# A nanobody against methylmalonyl-CoA epimerase, mutation by mutation

## The target and its site

The target was a sequence annotated as methylmalonyl-CoA epimerase/lactoylglutathione lyase, possibly one domain of the full protein. Methylmalonyl-CoA epimerase interconverts the two mirror-image forms of methylmalonyl-CoA.

Target sequence: MEIDHVAIAVRDVEAAAKDYGRALGIEKIEYETVEGEGVRLAILRLGDARIELMQPTGDASPIAKFLEKRGEGLHHIALRTKDIDGEVSRMEGCGINFLGGIRGGSEGTRVTFIHPRSLHGVLAELCTTPSS

The binder was a nanobody, numbered sequentially along the chain shown rather than by an antibody scheme.

Starting binder sequence: QVQLQESGGGLEQPGGSLRLSCATSGVGSYPLAMGWYRQAPGKQRELVATFILGEPPKYADFVEGRFTISRDNAKNTVYLQMNGLRPEDTAVYYCHARLFDIMTLEEGDYWGQGTQVTVSS

The two are predicted to dock like this:
Amino acid sequence: MEIDHVAIAVRDVEAAAKDYGRALGIEKIEYETVEGEGVRLAILRLGDARIELMQPTGDASPIAKFLEKRGEGLHHIALRTKDIDGEVSRMEGCGINFLGGIRGGSEGTRVTFIHPRSLHGVLAELCTTPSS
Amino acid sequence: QVQLQESGGGLEQPGGSLRLSCATSGVGSYPLAMGWYRQAPGKQRELVATFILGEPPKYADFVEGRFTISRDNAKNTVYLQMNGLRPEDTAVYYCHARLFDIMTLEEGDYWGQGTQVTVSS
């Protein structure tokens, strides 16, 4: 199991990306807008993992509500596995509770979530790699 | 926007059976608790059966083993199998869900519109 990405809510994705890029020595920053989620992303690659900075696209974005209640900071971590069924079974045996079942994600991925209460306030996503 | 979709109510004879279902709809919202309450005319709404995340299902004492709650986690759906129906089971049955939104990290309680269950006397 590996870290797939860390998602961080920010008010100004371009300013935050410059700060993270400078601090981490990362020159290439990829930008993407995910209109269905109301989020503008800056993606900084760190080995096989990513830092994803998330700015709301407008007041209706759920990230705008997150920022209003919690301020800037960590939104979630995502953990990548080749055997999501096996990892879910093992984690349930350790007393970890998942939000719903394993479900389809983008690009043929399978995903599920661990409620923050199980991980000291951190929302965790468990995912597979994109298919083919 | 979360919606609860209930079905399965109706009219039955004493000793008969009904199966209620309730599904949540809403991208990014997941149940922390989900189940059924009921309200007879002139009475307060009362728990019938519920799942709570990380716990075995809970039943009210009046169920007396006659009802079984089950779920399909992949579809965020719960079912209430009601056997051995009695006239005192006559009520409006409401689906309840406490949902967690993975984008806002907020929780909320949601109620269905209710489905009438009537057991003839």

The site on the target combined several surfaces. One helix offered P62, I63, K65, F66, K69 and R70. A loop from I96 to I102 was rich in glycine, with F98 and L99 exposed among the small residues. Between them lay H75, R103, F113, H115 and L123. The charged residues were mostly basic, with E37 and E92 as acidic exceptions.

The structures and the outcomes alike were computed, so each effect on binding is a forecast from a model, not a measurement. Each mutant was built on the current lead, meaning the best design up to that point, and was compared with it.

## CDR3 against the helix

The first mutant carried L105→Y in CDR3. In the starting design, L105 lay against the target's F66, R70 and L123, and its backbone hydrogen-bonded to R70. The mutation was favored by the calculation, and Y105 entered the current lead. The tyrosine kept all three neighbors, added H75 and P116, and used its side chain to hydrogen-bond to the backbone of H75 and L123. A larger aromatic side chain with a polar hydroxyl probably suited this mixed surface better than leucine.

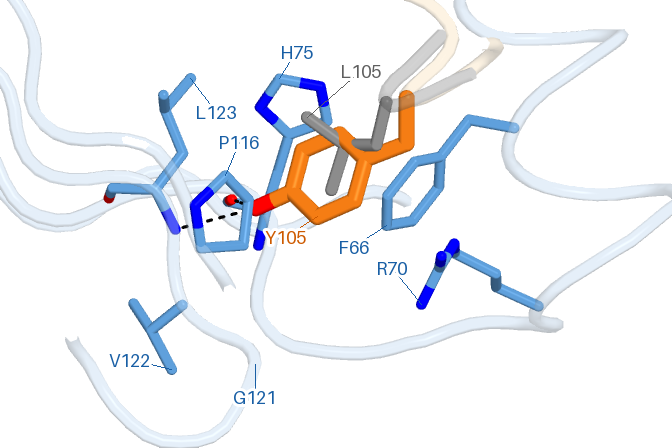
L105→Y with the old side chain in gray, the new one in orange and target residues, including F66, R70, H75 and L123, in blue. Dashes in these pictures mark polar contacts in a single prediction; the description keeps to bonds found in a majority of the models.

## CDR2 and CDR1 over the glycine-rich loop

The next mutant changed CDR2 by L53→R. L53 had touched only the target's N97. The mutation was predicted to impair binding severely, and the current lead stood. R53 rested against G100 instead. In that pose its positive charge met no acidic partner, which may be part of the cost.

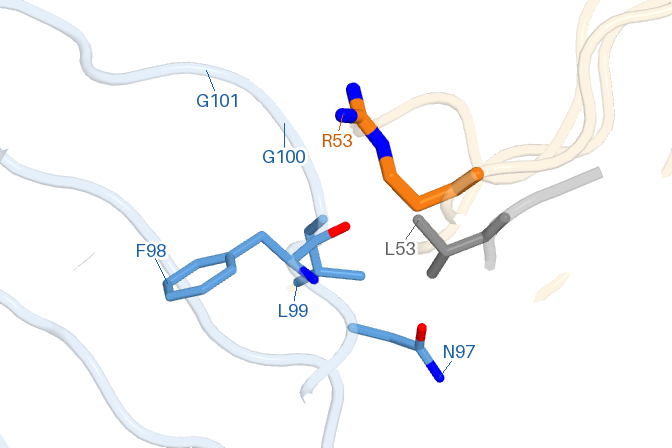
L53→R beside the target's N97, F98, L99, G100 and G101.

Then came a double mutant, G28→F in CDR1 with L53→Y in CDR2. G28 had no steady contact with the target, while L53 still touched N97. The pair came out behind in the prediction, by a plain margin, and was not kept. Yet F28 reached E37, and Y53 lay against F98, G100 and G101, with side-chain hydrogen bonds to E92 and to the backbone of G100. These added contacts do not explain the result, and the pairing hides which mutation was responsible.

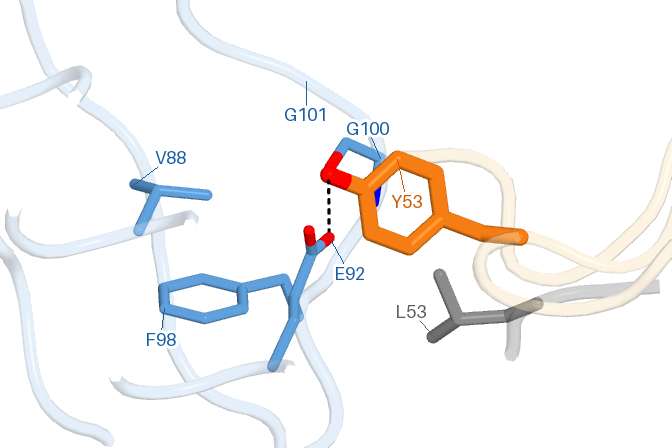
L53→Y near the target's E92, F98, G100 and G101, with the old binder laid onto the new pose.

Another double mutant joined Y30→K in CDR1 to G54→V in CDR2. Y30 lay against the target's L99, R103 and F113 and hydrogen-bonded to R103; G54 only grazed N97. The calculation strongly disfavored the pair, and the current lead was unchanged. The model gave no reliable placement for either new residue. Lysine lacks the aromatic ring and would bring positive charge toward R103, a plausible problem, though the share of G54→V is unknown.

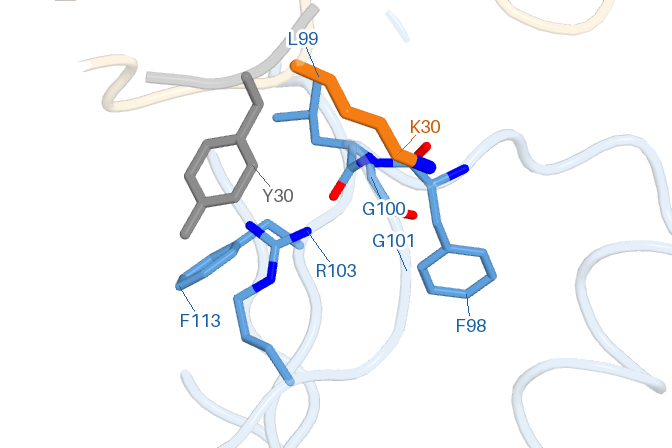
Y30→K laid onto the earlier design's pose, with the target's L99, G100, R103 and F113 among the residues drawn.

## CDR3 and the base of CDR1

Two CDR3 mutations were combined next, R98→K and Y105→L. R98 had no steady contact with the target; Y105 touched F66, R70, H75, P116 and L123. This mutant came out behind in the prediction, and Y105 stayed. K98 again touched nothing steadily. L105 returned to F66, R70 and L123, with its backbone hydrogen bond to R70. The result agrees with the first mutant, so the lost tyrosine contacts probably mattered, although R98→K was not separated from them.

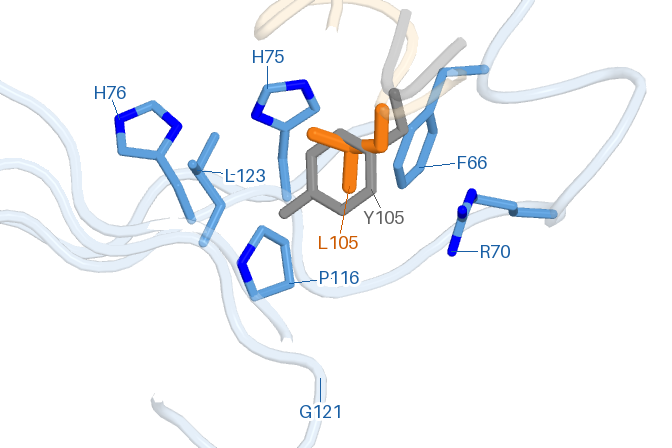
Y105→L near the target's F66, R70, H75, P116 and L123.

In CDR1, Y30→V was paired with L32→Q. Y30 held its place against L99, R103 and F113, while L32 rested on the target's H115. Binding was predicted to be much impaired, so neither mutation was carried forward. No trustworthy position emerged for V30 or Q32. Valine is smaller than tyrosine and not aromatic, which may have left the L99 and F113 surface poorly covered; the effect of Q32 cannot be told apart.

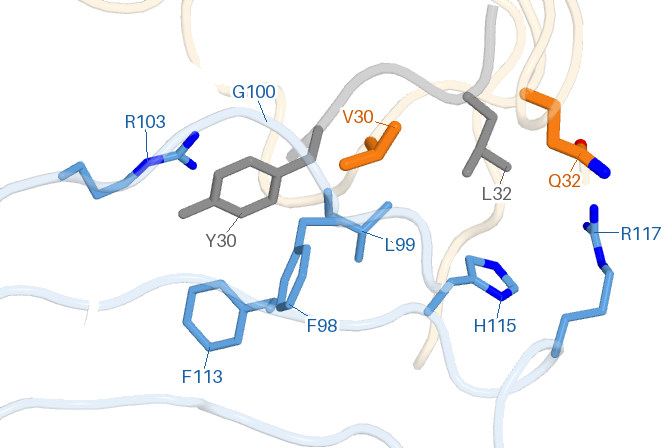
Y30→V and L32→Q laid onto the earlier design's pose, with the target's L99, R103, F113, H115 and R117 among the residues drawn.

## CDR1 and CDR2 side by side

The following mutant placed tyrosine at two positions, L32→Y and L53→Y. The leucines had touched H115 and N97 respectively. Together the mutations were predicted to improve binding, and both joined the current lead. Y32 lay against N97, H115 and R117 and hydrogen-bonded to R117. Y53 covered F98 and G100, while its backbone bonded to N97 and to the backbone of F98. Nearby, P31 gained contact with G100. Larger aromatic side chains probably covered this surface more fully, but the credit belongs to the pair, since L53→Y had earlier been part of a disfavored one.

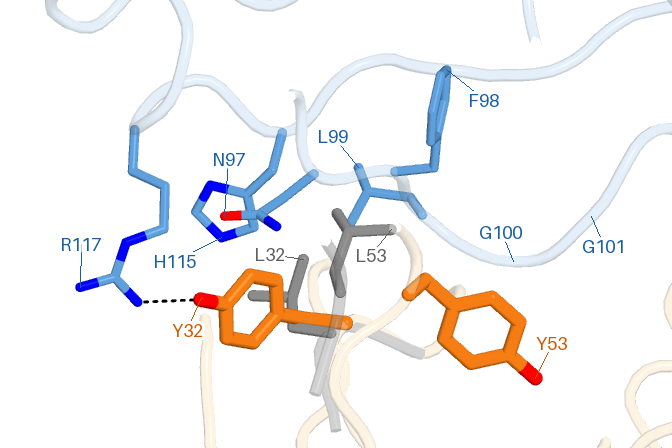
L32→Y and L53→Y near the target's N97, F98, G100, H115 and R117, with the old binder laid onto the new pose.

Y32→F was then combined with G54→P. Y32 had the contacts just described, and G54 merely grazed the target's E92, I96 and F98. The mutant was disfavored by the calculation, though less severely than some others, and Y32 and G54 remained. F32 lay against L99, H115 and R117 but lost N97 and the hydrogen bond to R117. P54 settled against E92, G95 and I96. Phenylalanine lacks the hydroxyl of tyrosine, which may explain part of the loss; P54 may also have contributed.

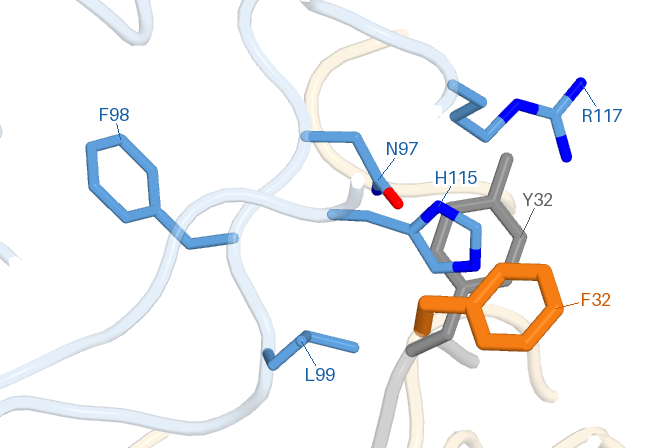
Y32→F near the target's N97, F98, L99, H115 and R117.

G54→K in CDR2 came next, together with T104→I in CDR3. G54 had only its grazing contacts, while T104 lay against the target's P62 and K65. The pair came out far behind in the prediction and was dropped. K54 formed a salt bridge with E92, and I104 still touched P62 and K65. Meanwhile, P31 lost its packing against G100, and Y32 exchanged N97 and R117 for L99. The opposite charges did meet at E92, but that gain may not have offset the contacts lost elsewhere.

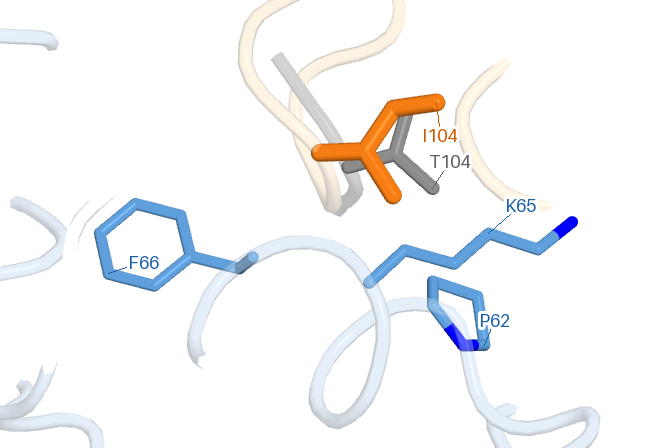
T104→I near the target's P62, K65 and F66.

## The turn of CDR1

P31→G was tested alone. P31 packed against the target's G100, and the two backbones were hydrogen-bonded. The calculation strongly disfavored the mutation, and proline was retained. G31 kept the backbone bond but not the packing, and Y32 moved from N97 to L99. Because glycine has no side chain, lost contact with G100 is a likely part of the cost.

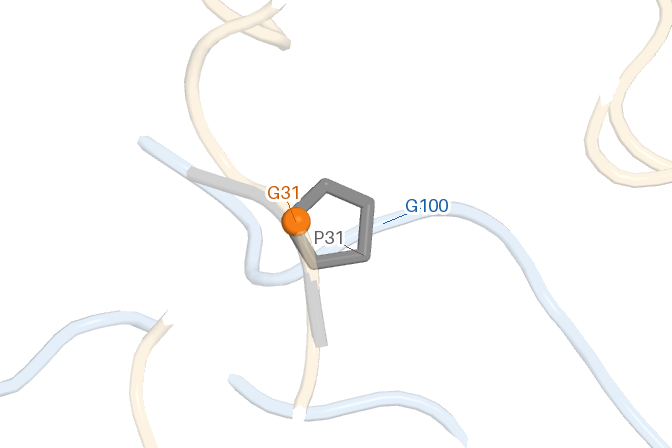
P31→G beside the target's G100.

Y30→Q was also tested alone. Y30 still lay against L99, R103 and F113, although its hydrogen bond to R103 no longer appeared in the current lead. The mutant was predicted to bind far less well, and Y30 stayed. Q30 made only fleeting contact with L99 and G101. P31 lost both its interactions with G100, and Y32 again left N97 for L99. A polar, nonaromatic side chain was probably a poor substitute against L99 and F113.

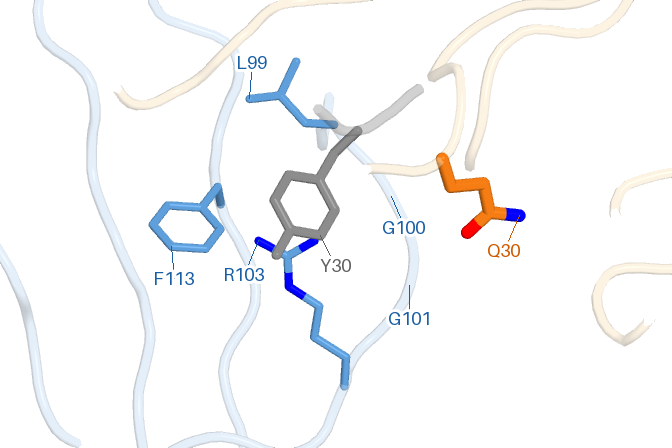
Y30→Q near the target's L99, G100, G101, R103 and F113.

## The rim near E37 and K69

Two mutations at the rim were combined, G28→F in CDR1 and E106→D in CDR3. G28 had no steady contact, and E106 only brushed the target's K65 and K69. The pair came out ahead in the prediction, and both residues entered the current lead. F28 lay against E37 and P62, while D106 formed a salt bridge with K69. There were losses too: the binder's R71 gave up a salt bridge with E92, and Y105 left P116. Opposite charges at D106 and K69 offer a reasonable partial explanation, but neither mutation was isolated.

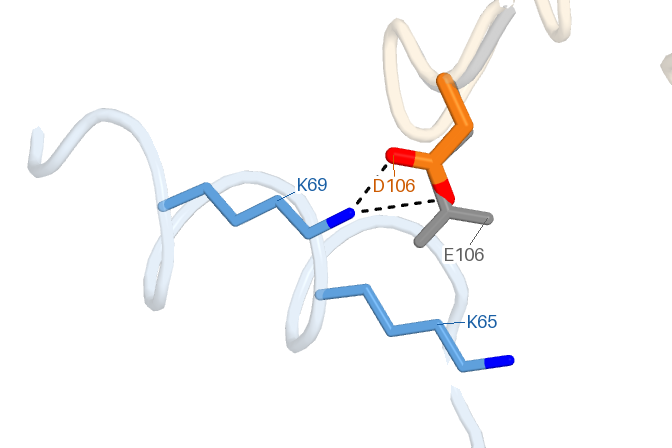
E106→D near the target's K65 and K69.

## All three loops revisited

Y30→H was paired with Y105→D. Y30 touched L99, R103 and F113; Y105 touched F66, R70, H75 and L123, with side-chain hydrogen bonds to the backbone of the last two. Binding was predicted to be greatly impaired, and both tyrosines were kept. The model could not place either replacement dependably. Aspartate is small and charged, probably a poor match for F66 and L123 even with basic R70 nearby, but Y30→H may have done as much harm.

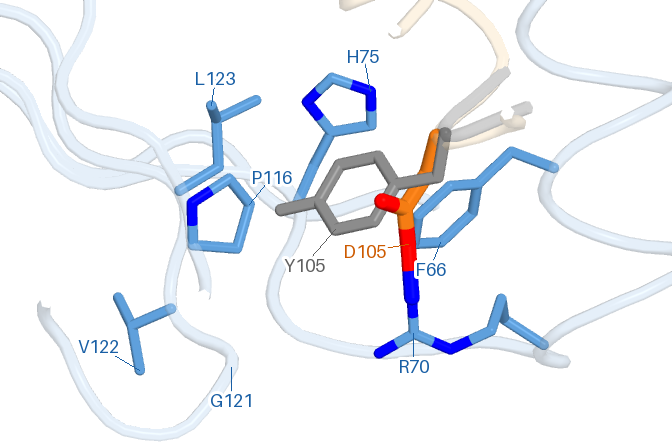
Y105→D near the target's F66, R70, H75, P116 and L123.

P31→T and Y53→L were tried together. P31 held G100 through packing and a backbone bond; Y53 covered F98, G100 and G101, and its backbone bonded to that of F98. The double mutant was strongly disfavored by the calculation and went no further. T31 only skimmed L99, while L53 kept F98 and G100. Y32 lost N97 and R117, and the binder's E55 lost a hydrogen bond to N97. Leucine's smaller, nonaromatic side chain may have covered the loop less well, but the two mutations cannot be separated.

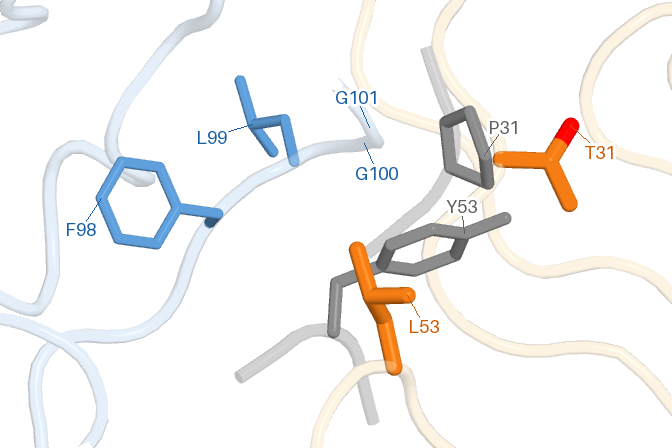
P31→T and Y53→L near the target's F98, L99, G100 and G101.

F100→A, in CDR3, was a single mutation. F100 lay against the target's L99, H115 and P116. Its replacement came out far behind in the prediction, leaving the current lead as it was. A100 touched only L99, P31 lost its contacts with G100, and Y32 lost N97. Alanine is much smaller than phenylalanine and probably left much of this surface uncovered.

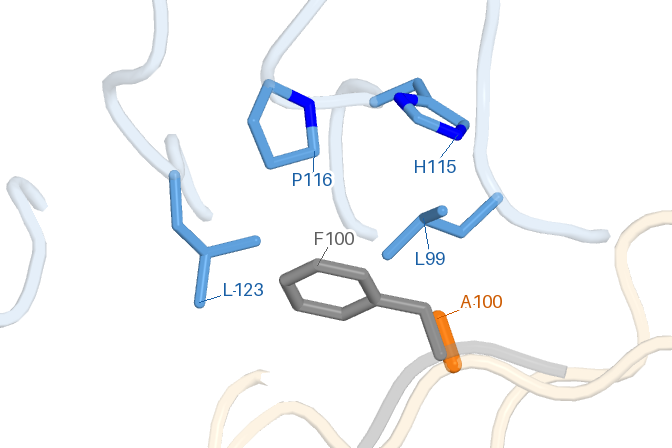
F100→A near the target's L99, H115, P116 and L123.

Y30→R was next joined to D106→N. Y30 retained its three neighbors, and D106 its salt bridge with K69. The prediction was again of severely impaired binding, so Y30 and D106 stayed. Neither new residue received a reliable placement. Asparagine cannot supply the negative charge that faced K69, and arginine would add positive charge near R103; either could have contributed.

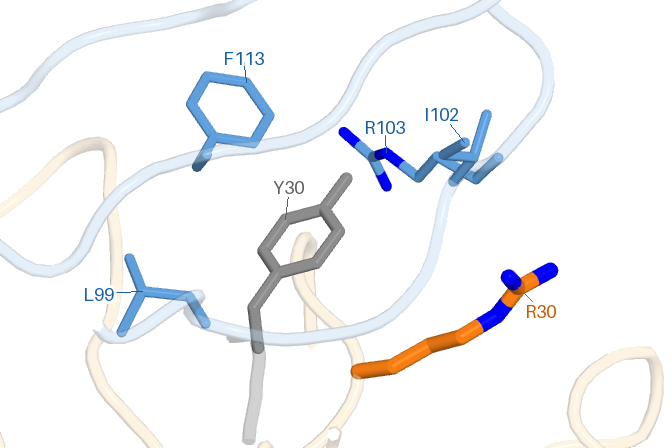
Y30→R near the target's L99, I102, R103 and F113.

Y32→V and Y105→L were then combined. Y32 lay against N97, H115 and R117, and Y105 kept its contacts with F66, R70, H75 and L123. The calculation disfavored the pair by a wide margin, and the current lead held. V32 touched only L99. L105 kept F66, R70 and L123 but lost H75. P31 also let go of G100. Both replacements were smaller and lacked a hydroxyl, a likely shared weakness whose parts cannot be apportioned.

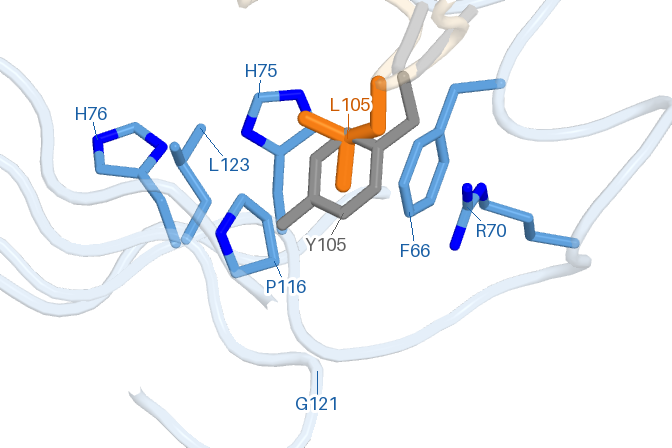
Y105→L near the target's F66, R70, H75, P116 and L123.

T104→S was paired with D106→G, both in CDR3. T104 lay against P62 and K65, and D106 held K69 by its salt bridge. The mutant was predicted to bind much more weakly and was set aside. S104 kept both its neighbors, while G106 had no steady contact. P31 again lost G100, and Y32 exchanged N97 for L99. Losing the charge opposite K69 is a plausible cause, though T104→S was not tested separately.

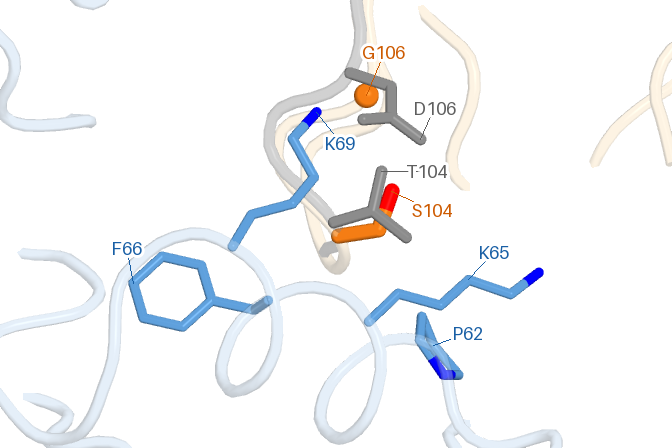
T104→S and D106→G near the target's P62, K65, F66 and K69.

## The best design and what this target wants

The best design overall was the mutant that added F28 and D106. It carried G28→F, L32→Y, L53→Y, L105→Y and E106→D, and came out far ahead of the starting design in the prediction.

Final binder sequence: QVQLQESGGGLEQPGGSLRLSCATSGVFSYPYAMGWYRQAPGKQRELVATFIYGEPPKYADFVEGRFTISRDNAKNTVYLQMNGLRPEDTAVYYCHARLFDIMTYDEGDYWGQGTQVTVSS

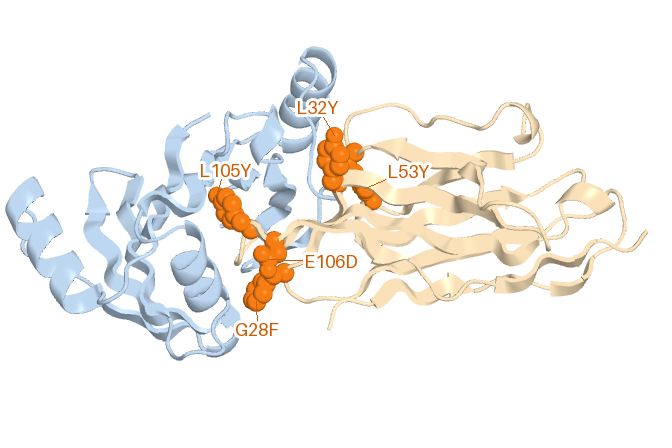
The whole final complex, with the target in pale blue, the binder in pale orange and the side chains that differ from the start as orange spheres.

The predictions favor aromatic side chains over much of this site. Y30 belongs against L99, R103 and F113: glutamine alone was strongly disfavored, and lysine, valine, histidine and arginine all appeared in strongly disfavored pairs. F100 needs its bulk against L99, H115 and P116. At position 105, tyrosine suits the surface formed by F66, R70, H75 and L123 better than leucine, which was tested directly.

P31 should keep its contact with G100, since glycine alone was costly. Tyrosine at 32 and 53 is favored as a pair, but their separate contributions remain unknown. Arginine at 53 is best avoided. The predictions also support F28 with D106 as a pair; an acidic residue facing K69 makes chemical sense, but its own effect was never isolated.

G54 is best left alone for now, because valine, proline and lysine all appeared in disfavored pairs, though never by themselves. T104 likewise has no tested replacement that helped. I102, M103 and E107 also contact the target in the model, but they were never varied, so their importance is untested.

A broader caution is that new contacts did not guarantee a better prediction. Several strongly disfavored mutants loosened P31 from G100 or moved Y32 from N97 to L99, even when the mutation lay elsewhere. The predictions therefore favor changes that fit locally while leaving the CDR1 contacts intact.